# Mutating an antibody Fv against a stress-response A/B barrel protein

A helical arginine stood out in this site, touched by a glutamate and two isoleucines of the starting antibody, with a lysine close by. It belongs to the target, a stress-response A/B barrel domain-containing protein from Actinomycetes. All structures and outcomes here were computed, not measured in an experiment.

Target sequence: MITHMLVFRFRDDLPPGAAESVLAELETFPSRYPAMRNWRSGVNVSTRDTSMTHGFVVEFPTEQDLLDYLHSDSHERFVRERWRPVIERQAIVSLPTAGDAQPIERGHR

Starting Fv: VH: QVQLVQSGAEVKKPGSSVKVSCKASGGTFSNYAMNWVRQAPGQGLEWMGGIKIYRGKTNYAQKFQGRVTITADKSTSTAYMELSSLRSEDTAVYYCARNDLGLFGFYRDFVVWGQGTTVTVSS VL: QSVLTQPPSASGTPGQRVTISCSGSSSSKALIGFNWYQQLPGTAPKLLIYDNFRRPSGVPDRFSGSKSGTSASLAISGLQSEDEADYYCAAEDIKTKSDVFGGGIKLTVL

This is the structural model for those sequences.
Amino acid sequence: MITHMLVFRFRDDLPPGAAESVLAELETFPSRYPAMRNWRSGVNVSTRDTSMTHGFVVEFPTEQDLLDYLHSDSHERFVRERWRPVIERQAIVSLPTAGDAQPIERGHR
Amino acid sequence: QVQLVQSGAEVKKPGSSVKVSCKASGGTFSNYAMNWVRQAPGQGLEWMGGIKIYRGKTNYAQKFQGRVTITADKSTSTAYMELSSLRSEDTAVYYCARNDLGLFGFYRDFVVWGQGTTVTVSS
Amino acid sequence: QSVLTQPPSASGTPGQRVTISCSGSSSSKALIGFNWYQQLPGTAPKLLIYDNFRRPSGVPDRFSGSKSGTSASLAISGLQSEDEADYYCAAEDIKTKSDVFGGGIKLTVL
Repeated sequence: MITHMLVFRFRDDLPPGAAESVLAELETFPSRYPAMRNWRSGVNVSTRDTSMTHGFVVEFPTEQDLLDYLHSDSHERFVRERWRPVIERQAIVSLPTAGDAQPIERGHR
Repeated sequence: QVQLVQSGAEVKKPGSSVKVSCKASGGTFSNYAMNWVRQAPGQGLEWMGGIKIYRGKTNYAQKFQGRVTITADKSTSTAYMELSSLRSEDTAVYYCARNDLGLFGFYRDFVVWGQGTTVTVSS
Repeated sequence: QSVLTQPPSASGTPGQRVTISCSGSSSSKALIGFNWYQQLPGTAPKLLIYDNFRRPSGVPDRFSGSKSGTSASLAISGLQSEDEADYYCAAEDIKTKSDVFGGGIKLTVL
């Protein structure tokens, strides 16, 4: 199980409705990509670090499922046509879930 | 660090073919796209085509459709460009260049370039 | 069939701000991701600006990019003699899934 996390901030110079339109399309991802599990998204409510304004978290059963999603034609088209024009900054982290990433030296040596 | 090392210079006769290799080191080869760009003496840059390595999907510039074949070998981390039916106008430096296919990220097109391969087509 | 047009040359003096243009035709409305490359004589091109305005690590902030409609601009502030080079714009045509380079512009620093 891989947890895929993305935090992001929209450009300041967008026309009204542009960010909302992209967010609405993003919310269709759990139904568009059947390998996705436990999708969560929302606005950053932290007062400590406001550099990123939004985020989403989703799980994939395997690393291969994540790679198939990332390299799919539909994902590449969305990133090229919808995402890149509107996003100012982002950070991406993909982690194995607890228990999937056992320490290599666990038990010996 | 990612590096792209190309095969050496070639001298070819008109009507023949040339196959240029581009070996990548560093990073995960299948996560990238490899592109080929040429530059004739005293001329500008010209995109020939590219391959998205993960699925082996190719796109070619219309000018080169039917003459260019781009392939990738994941086991050796090497991309190839073959240009057939060579003419004197094909005399150029041929570059490979890598796109970073972002993980839902910003693509940095042609961020890493090979050193170039000089192909001379003469009779 | 997208085309990017650049003037053949430009010039400036050290310390000056210069702006280099890149114009798409009306059929170029499908162009995205304007990039700028610097090429010194005898070397491979170097990426200066990607995705319209973003700078790679190591590129000074005196280089800046912008986009307006089908056209893009590269601005160089505090011009230096080392900036004398050929400059290319490039973009992706999303309809044909192909990359397009401009013809290049030779910048001379006097």

Binder residues are marked HC (heavy chain) or LC (light chain), and unmarked residues are the target's. Numbering is sequential along each chain. The baseline is the best design so far, initially the starting Fv.

## Trial 1: HC Tyr107 to Asn, LC Arg54 to Val

HC Tyr107 in CDR-H3 lay against target Arg84, while LC Arg54 in CDR-L2 hydrogen-bonded to the backbone of Ile87 and Glu88. The mutant underperformed badly in silico. It could not be placed reliably, so loss of those contacts is only a plausible cause.

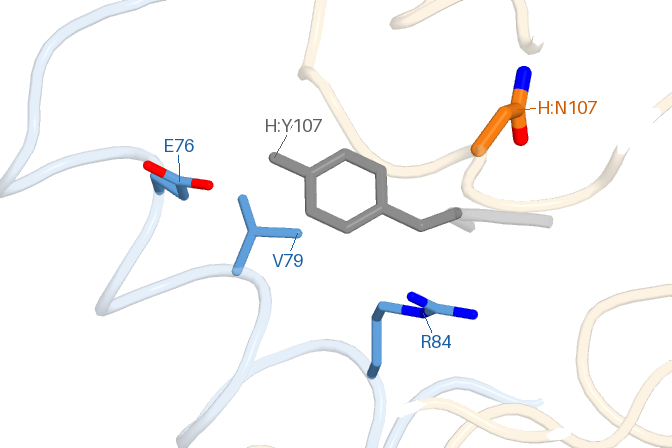
HC Tyr107 (gray) to Asn (orange), with target Glu76, Val79 and Arg84 (blue). These views use one predicted model apiece and draw its polar contacts as dashes; the text follows the consensus of the predictions, so the two can differ.

## Trial 2: HC Tyr54 to Asp, HC Tyr107 to Val

HC Tyr54 in CDR-H2 hydrogen-bonded to Gln64 and Asp68 and rested on Leu67 and His71; HC Tyr107 touched Arg84. This pair was predicted to bind far worse, and no trustworthy complex emerged. Putting a short acid near Asp68 may have both removed packing and added repulsion.

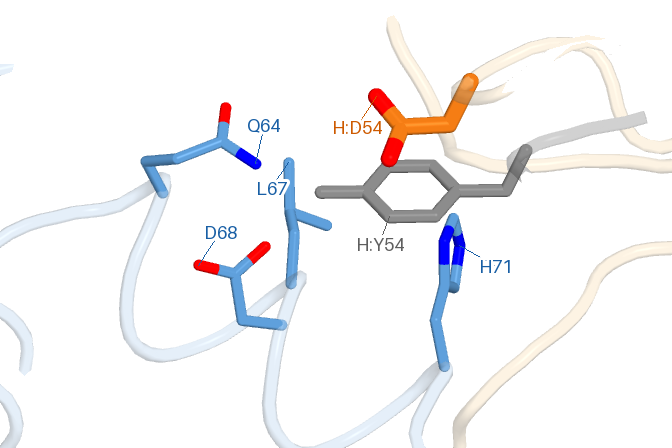
HC Tyr54 to Asp, with target Gln64, Leu67, Asp68 and His71.

## Trial 3: HC Asn31 to Ser, HC Tyr54 to His

HC Asn31 in CDR-H1 grazed Leu67 and His71, part of the patch held by HC Tyr54. The modelled interface deteriorated sharply, leaving the pose uncertain. Histidine is aromatic but perhaps too short to reach tyrosine's hydrogen-bond partners.

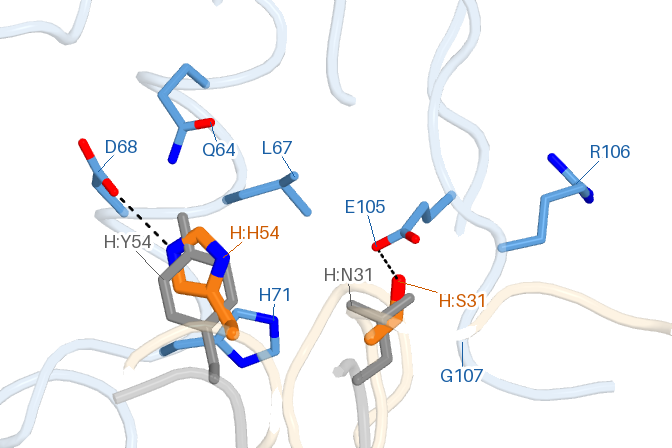
HC Tyr54 to His and HC Asn31 to Ser, with target residues including Gln64, Leu67, Asp68 and His71.

## Trial 4: HC Asn31 to Ser, HC Arg55 to Asn, LC Phe53 to Glu

HC Asn31 brushed Leu67 and His71, HC Arg55 in CDR-H2 formed a salt bridge with Asp73, and LC Phe53 in CDR-L2 leaned on Arg11. The variant underperformed in silico and gave no dependable pose. Neutral asparagine cannot keep the salt bridge, which may have contributed.

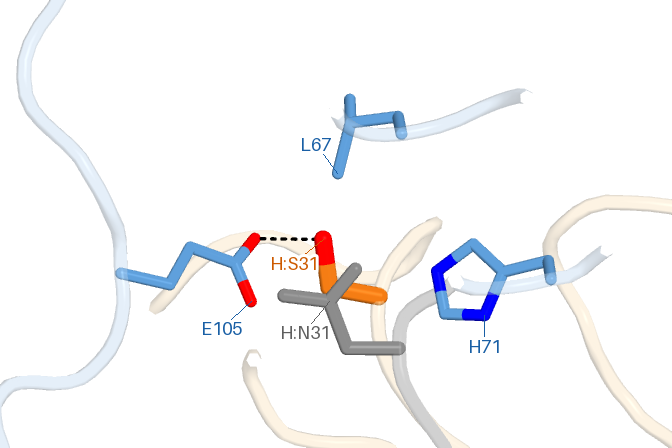
HC Asn31 to Ser, with target Leu67, His71 and Glu105.

## Trial 5: HC Leu103 to Phe, LC Arg54 to Leu

HC Leu103 in CDR-H3 touched Leu70, and LC Arg54 held the backbone of Ile87 and Glu88. Predicted binding was far worse, with the new contacts unresolved. Leucine, like valine earlier, offers no side-chain hydrogen bonds, though the bulkier phenylalanine could also have been responsible.

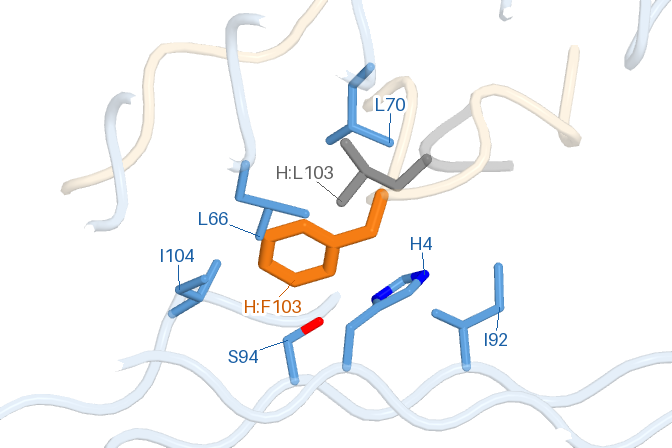
HC Leu103 to Phe, with target residues including Leu66, Leu70 and Ile92.

## Trial 6: LC Asp51 to Thr, LC Phe53 to Leu

In CDR-L2, LC Asp51 made a salt bridge with Arg84 and LC Phe53 contacted Arg11. The modelled interface deteriorated. Both replacements still touched their partners, but the salt bridge vanished, as did the LC Arg54 hydrogen bond to Glu88. Packing alone apparently did not replace charge pairing.

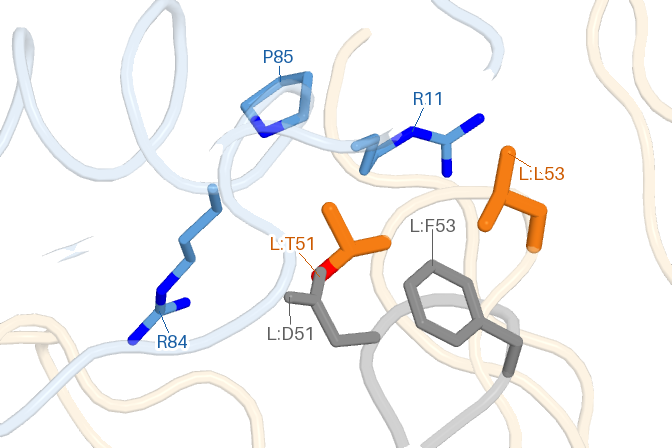
LC Asp51 to Thr and LC Phe53 to Leu, with target Arg11, Arg84 and Pro85.

## Trial 7: HC Phe104 to Tyr, LC Asn52 to Asp, LC Phe53 to Arg

HC Phe104 in CDR-H3 sat in a largely hydrophobic cluster including Leu6, Phe29, Phe56, Phe78 and Trp83. In CDR-L2, LC Asn52 had no stable partner and LC Phe53 touched Arg11. The mutant outperformed the start in silico and became the baseline.

HC Tyr104 lay on Leu70 instead of in the cluster, and LC Asp52 stayed unengaged. LC Arg53 remained against Arg11 despite their like charges and gained a salt bridge with Glu88. That bridge may have helped, but no mutation was tested alone.

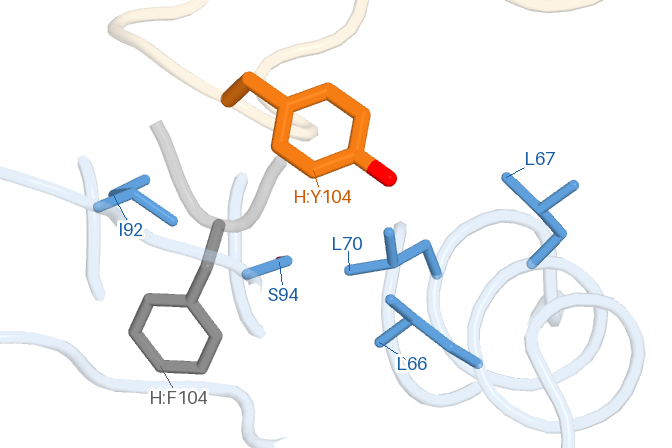
HC Phe104 to Tyr, with target residues including Leu66, Leu67 and Leu70, the old binder overlaid on the new pose.

## Trial 8: HC Tyr107 to Phe, LC Lys97 to Asp

HC Tyr107 rested on Arg84, while LC Lys97 in CDR-L3 made no lasting contact. The modelled interface improved, and both mutations were carried forward.

In a shifted pose, LC Asp97 formed a salt bridge with Arg80, HC Phe107 only skimmed Gln90, and HC Tyr104 hydrogen-bonded to His71. The charge reversal plausibly suited this basic patch, and packing between HC 107 and Arg84 appeared dispensable here.

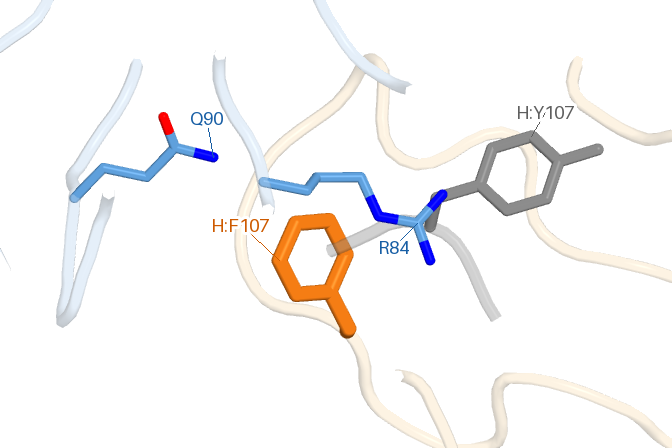
HC Tyr107 to Phe, with target Arg84 and Gln90, the old binder overlaid on the new pose.

## Trial 9: HC Phe106 to Gly, LC Ser98 to Thr

HC Phe106 in CDR-H3 contacted Gln90; LC Ser98 in CDR-L3 had no regular partner. The design was predicted to bind far worse. HC Gly106 grazed Arg84, LC Thr98 stayed free, and HC Leu103 and HC Phe110 lost contact with His71 and Arg84, respectively. Glycine may have loosened CDR-H3.

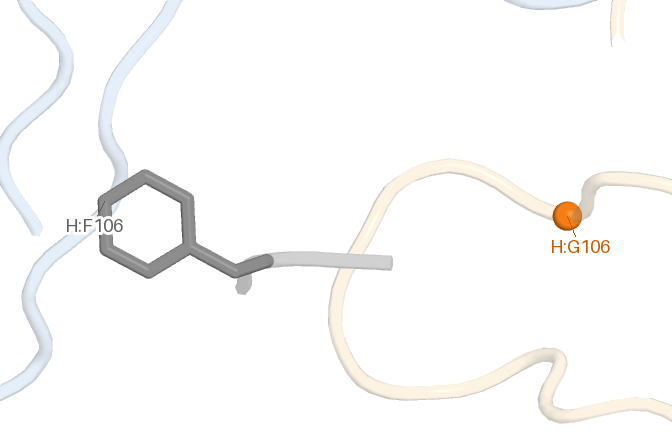
HC Phe106 to Gly, the old binder overlaid on the new pose, with no target residue near enough to draw.

## Trial 10: HC Gly102 to Tyr, HC Phe110 to Tyr, LC Arg53 to Gly

In CDR-H3, HC Gly102 brushed Val79 and HC Phe110 lay on Arg84. LC Arg53 touched Arg11 and paired with Glu88. The combination underperformed heavily in silico. No replacement engaged the target steadily, and the pose moved. New salt bridges elsewhere apparently failed to offset losing the Glu88 bridge and the packing of HC Leu103.

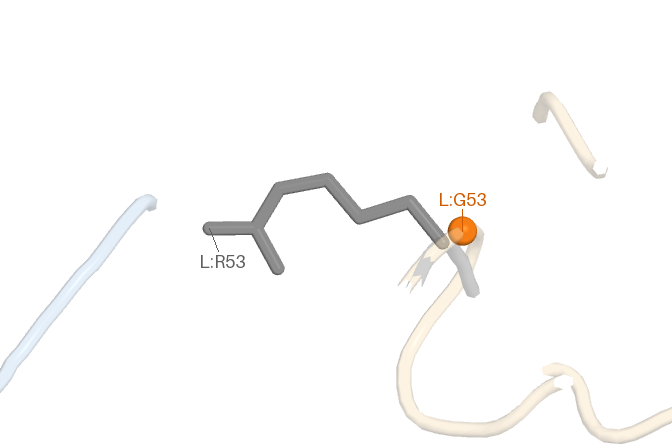
LC Arg53 to Gly, the old binder overlaid on the new pose, with no target residue near enough to draw.

## Trial 11: HC Tyr54 to Thr, LC Glu92 to Gln

HC Tyr54 still held Gln64, Leu67, Asp68 and His71, and LC Glu92 in CDR-L3 formed a salt bridge with Arg80. The modelled interface deteriorated severely, with no reliable placement. Losing the ring, the charge or both could explain this.

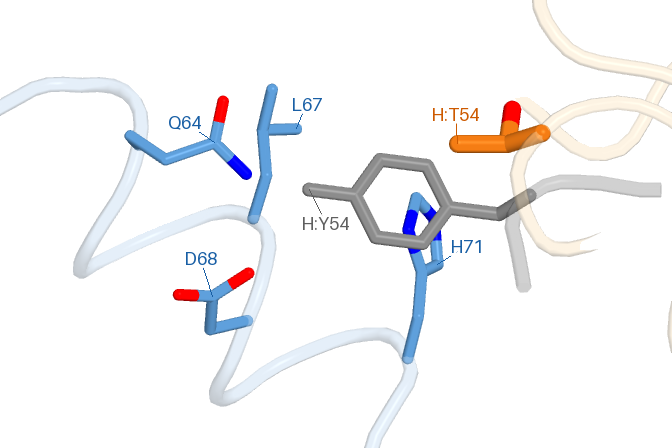
HC Tyr54 to Thr, with target Gln64, Leu67, Asp68 and His71.

## Trial 12: HC Tyr104 to Gln, HC Phe110 to Thr, LC Ile94 to His

HC Tyr104 touched Leu67 and Leu70 and hydrogen-bonded to His71. HC Phe110 met Arg84, and LC Ile94 in CDR-L3 lay across Arg80 and Glu81. Binding was predicted to be much worse. LC His94 kept both contacts and added a backbone hydrogen bond with Arg80, whereas both HC replacements disengaged, making the lost aromatics the likelier cause.

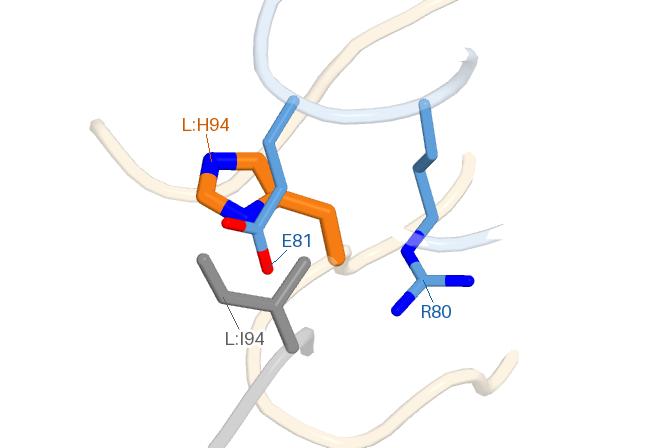
LC Ile94 to His, with target Arg80 and Glu81.

## Trial 13: LC Ile94 to Lys, LC Asp99 to Val

In CDR-L3, LC Ile94 contacted Arg80 and Glu81, while LC Asp99 lacked a consistent partner. This variant outperformed the baseline in silico and replaced it.

LC Lys94 touched only Arg80, and LC Val99 remained unengaged. As the pose shifted, HC Leu103 moved onto Arg84 and HC Phe106 onto Glu76 and Val79, while HC Lys57 lost its salt bridge with Asp73. The mutated residues' own contacts did not explain the gain; CDR-H3 repacking may have contributed.

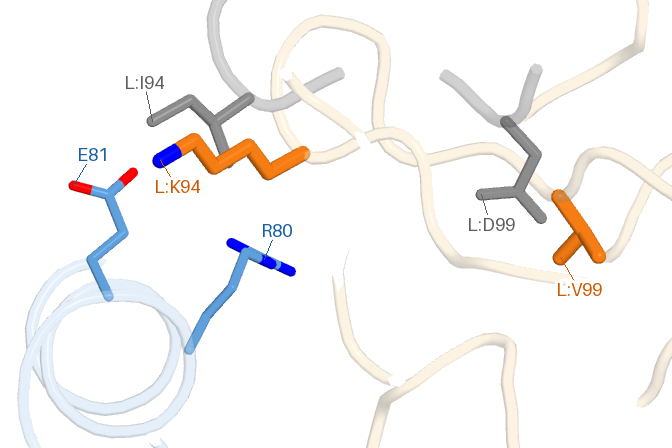
LC Ile94 to Lys and LC Asp99 to Val, with target Arg80 and Glu81.

## Trial 14: HC Gly105 to Tyr, LC Arg53 to Trp

HC Gly105 in CDR-H3 lightly touched His71 and Glu76, and LC Arg53 paired with Glu88 near Arg11. The mutant was predicted to bind worse. The pose shifted, HC Tyr105 found no stable partner, and HC Leu103 and HC Tyr104 lost packing. LC Trp53 lay against Glu88 but could not pair with its charge, a likely cost.

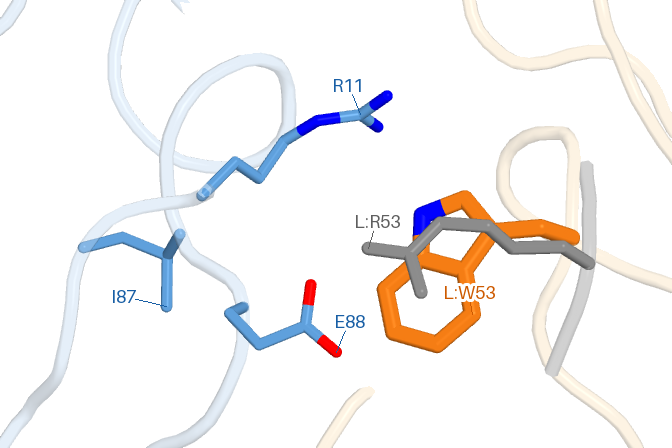
LC Arg53 to Trp, with target Arg11, Ile87 and Glu88.

## Trial 15: LC Arg54 to Tyr, LC Glu92 to Gln

LC Arg54 bonded to the backbone of Ile87 and Glu88, and LC Glu92 paired with Arg80. The modelled interface deteriorated greatly. LC Tyr54 kept only the Glu88 hydrogen bond, and LC Gln92 touched Arg80 without a salt bridge. Either loss may have mattered.

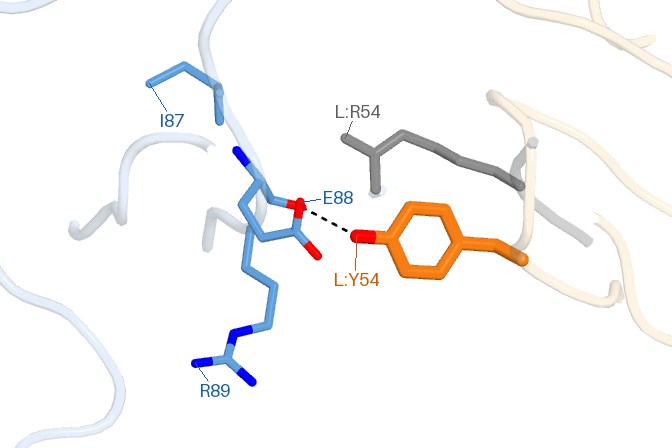
LC Arg54 to Tyr, with target Ile87, Glu88 and Arg89.

## The best design

The design from trial 13 was the best overall and was predicted to bind far better than the start. It carried HC Tyr104 and HC Phe107, along with LC Asp52, LC Arg53, LC Lys94, LC Asp97 and LC Val99.

Final Fv: VH: QVQLVQSGAEVKKPGSSVKVSCKASGGTFSNYAMNWVRQAPGQGLEWMGGIKIYRGKTNYAQKFQGRVTITADKSTSTAYMELSSLRSEDTAVYYCARNDLGLYGFFRDFVVWGQGTTVTVSS VL: QSVLTQPPSASGTPGQRVTISCSGSSSSKALIGFNWYQQLPGTAPKLLIYDDRRRPSGVPDRFSGSKSGTSASLAISGLQSEDEADYYCAAEDKKTDSVVFGGGIKLTVL

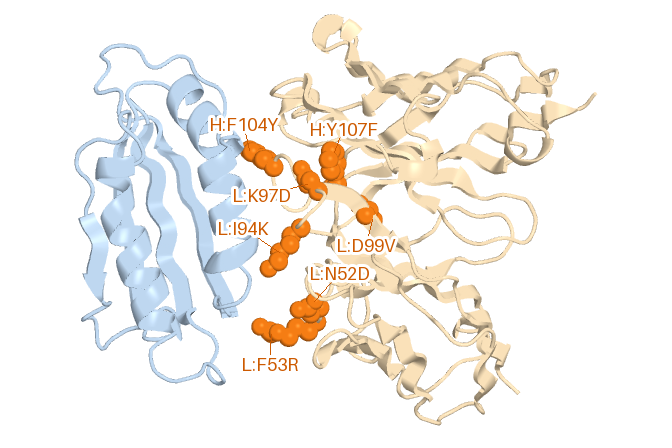
The final complex, with the target pale blue, the binder pale orange and side chains that differ from the start as orange spheres.

## What this target wants

Every trial combined mutations, so preferences at single positions are inferences. The predictions favored acids facing the target's arginines: LC Glu92 and LC Asp97 at Arg80, and LC Asp51 at Arg84. They likewise favored bases facing its acids: LC Arg53 at Glu88 and HC Arg55 at Asp73, alongside the unmutated HC Lys52 at Glu76.

They also favored tyrosine at HC 54, combining packing with hydrogen bonds to Gln64 and Asp68, and arginine at LC 54 as a donor to the backbone of Ile87 and Glu88. In CDR-H3, they favored leucine at HC 103 and aromatics at HC 104 and HC 106 for packing, and perhaps a ring at HC 107.

The changes to avoid, by these predictions, were replacing HC Tyr54 or LC Arg54, neutralizing the paired acids, and exchanging CDR-H3 aromatics for smaller, non-aromatic residues.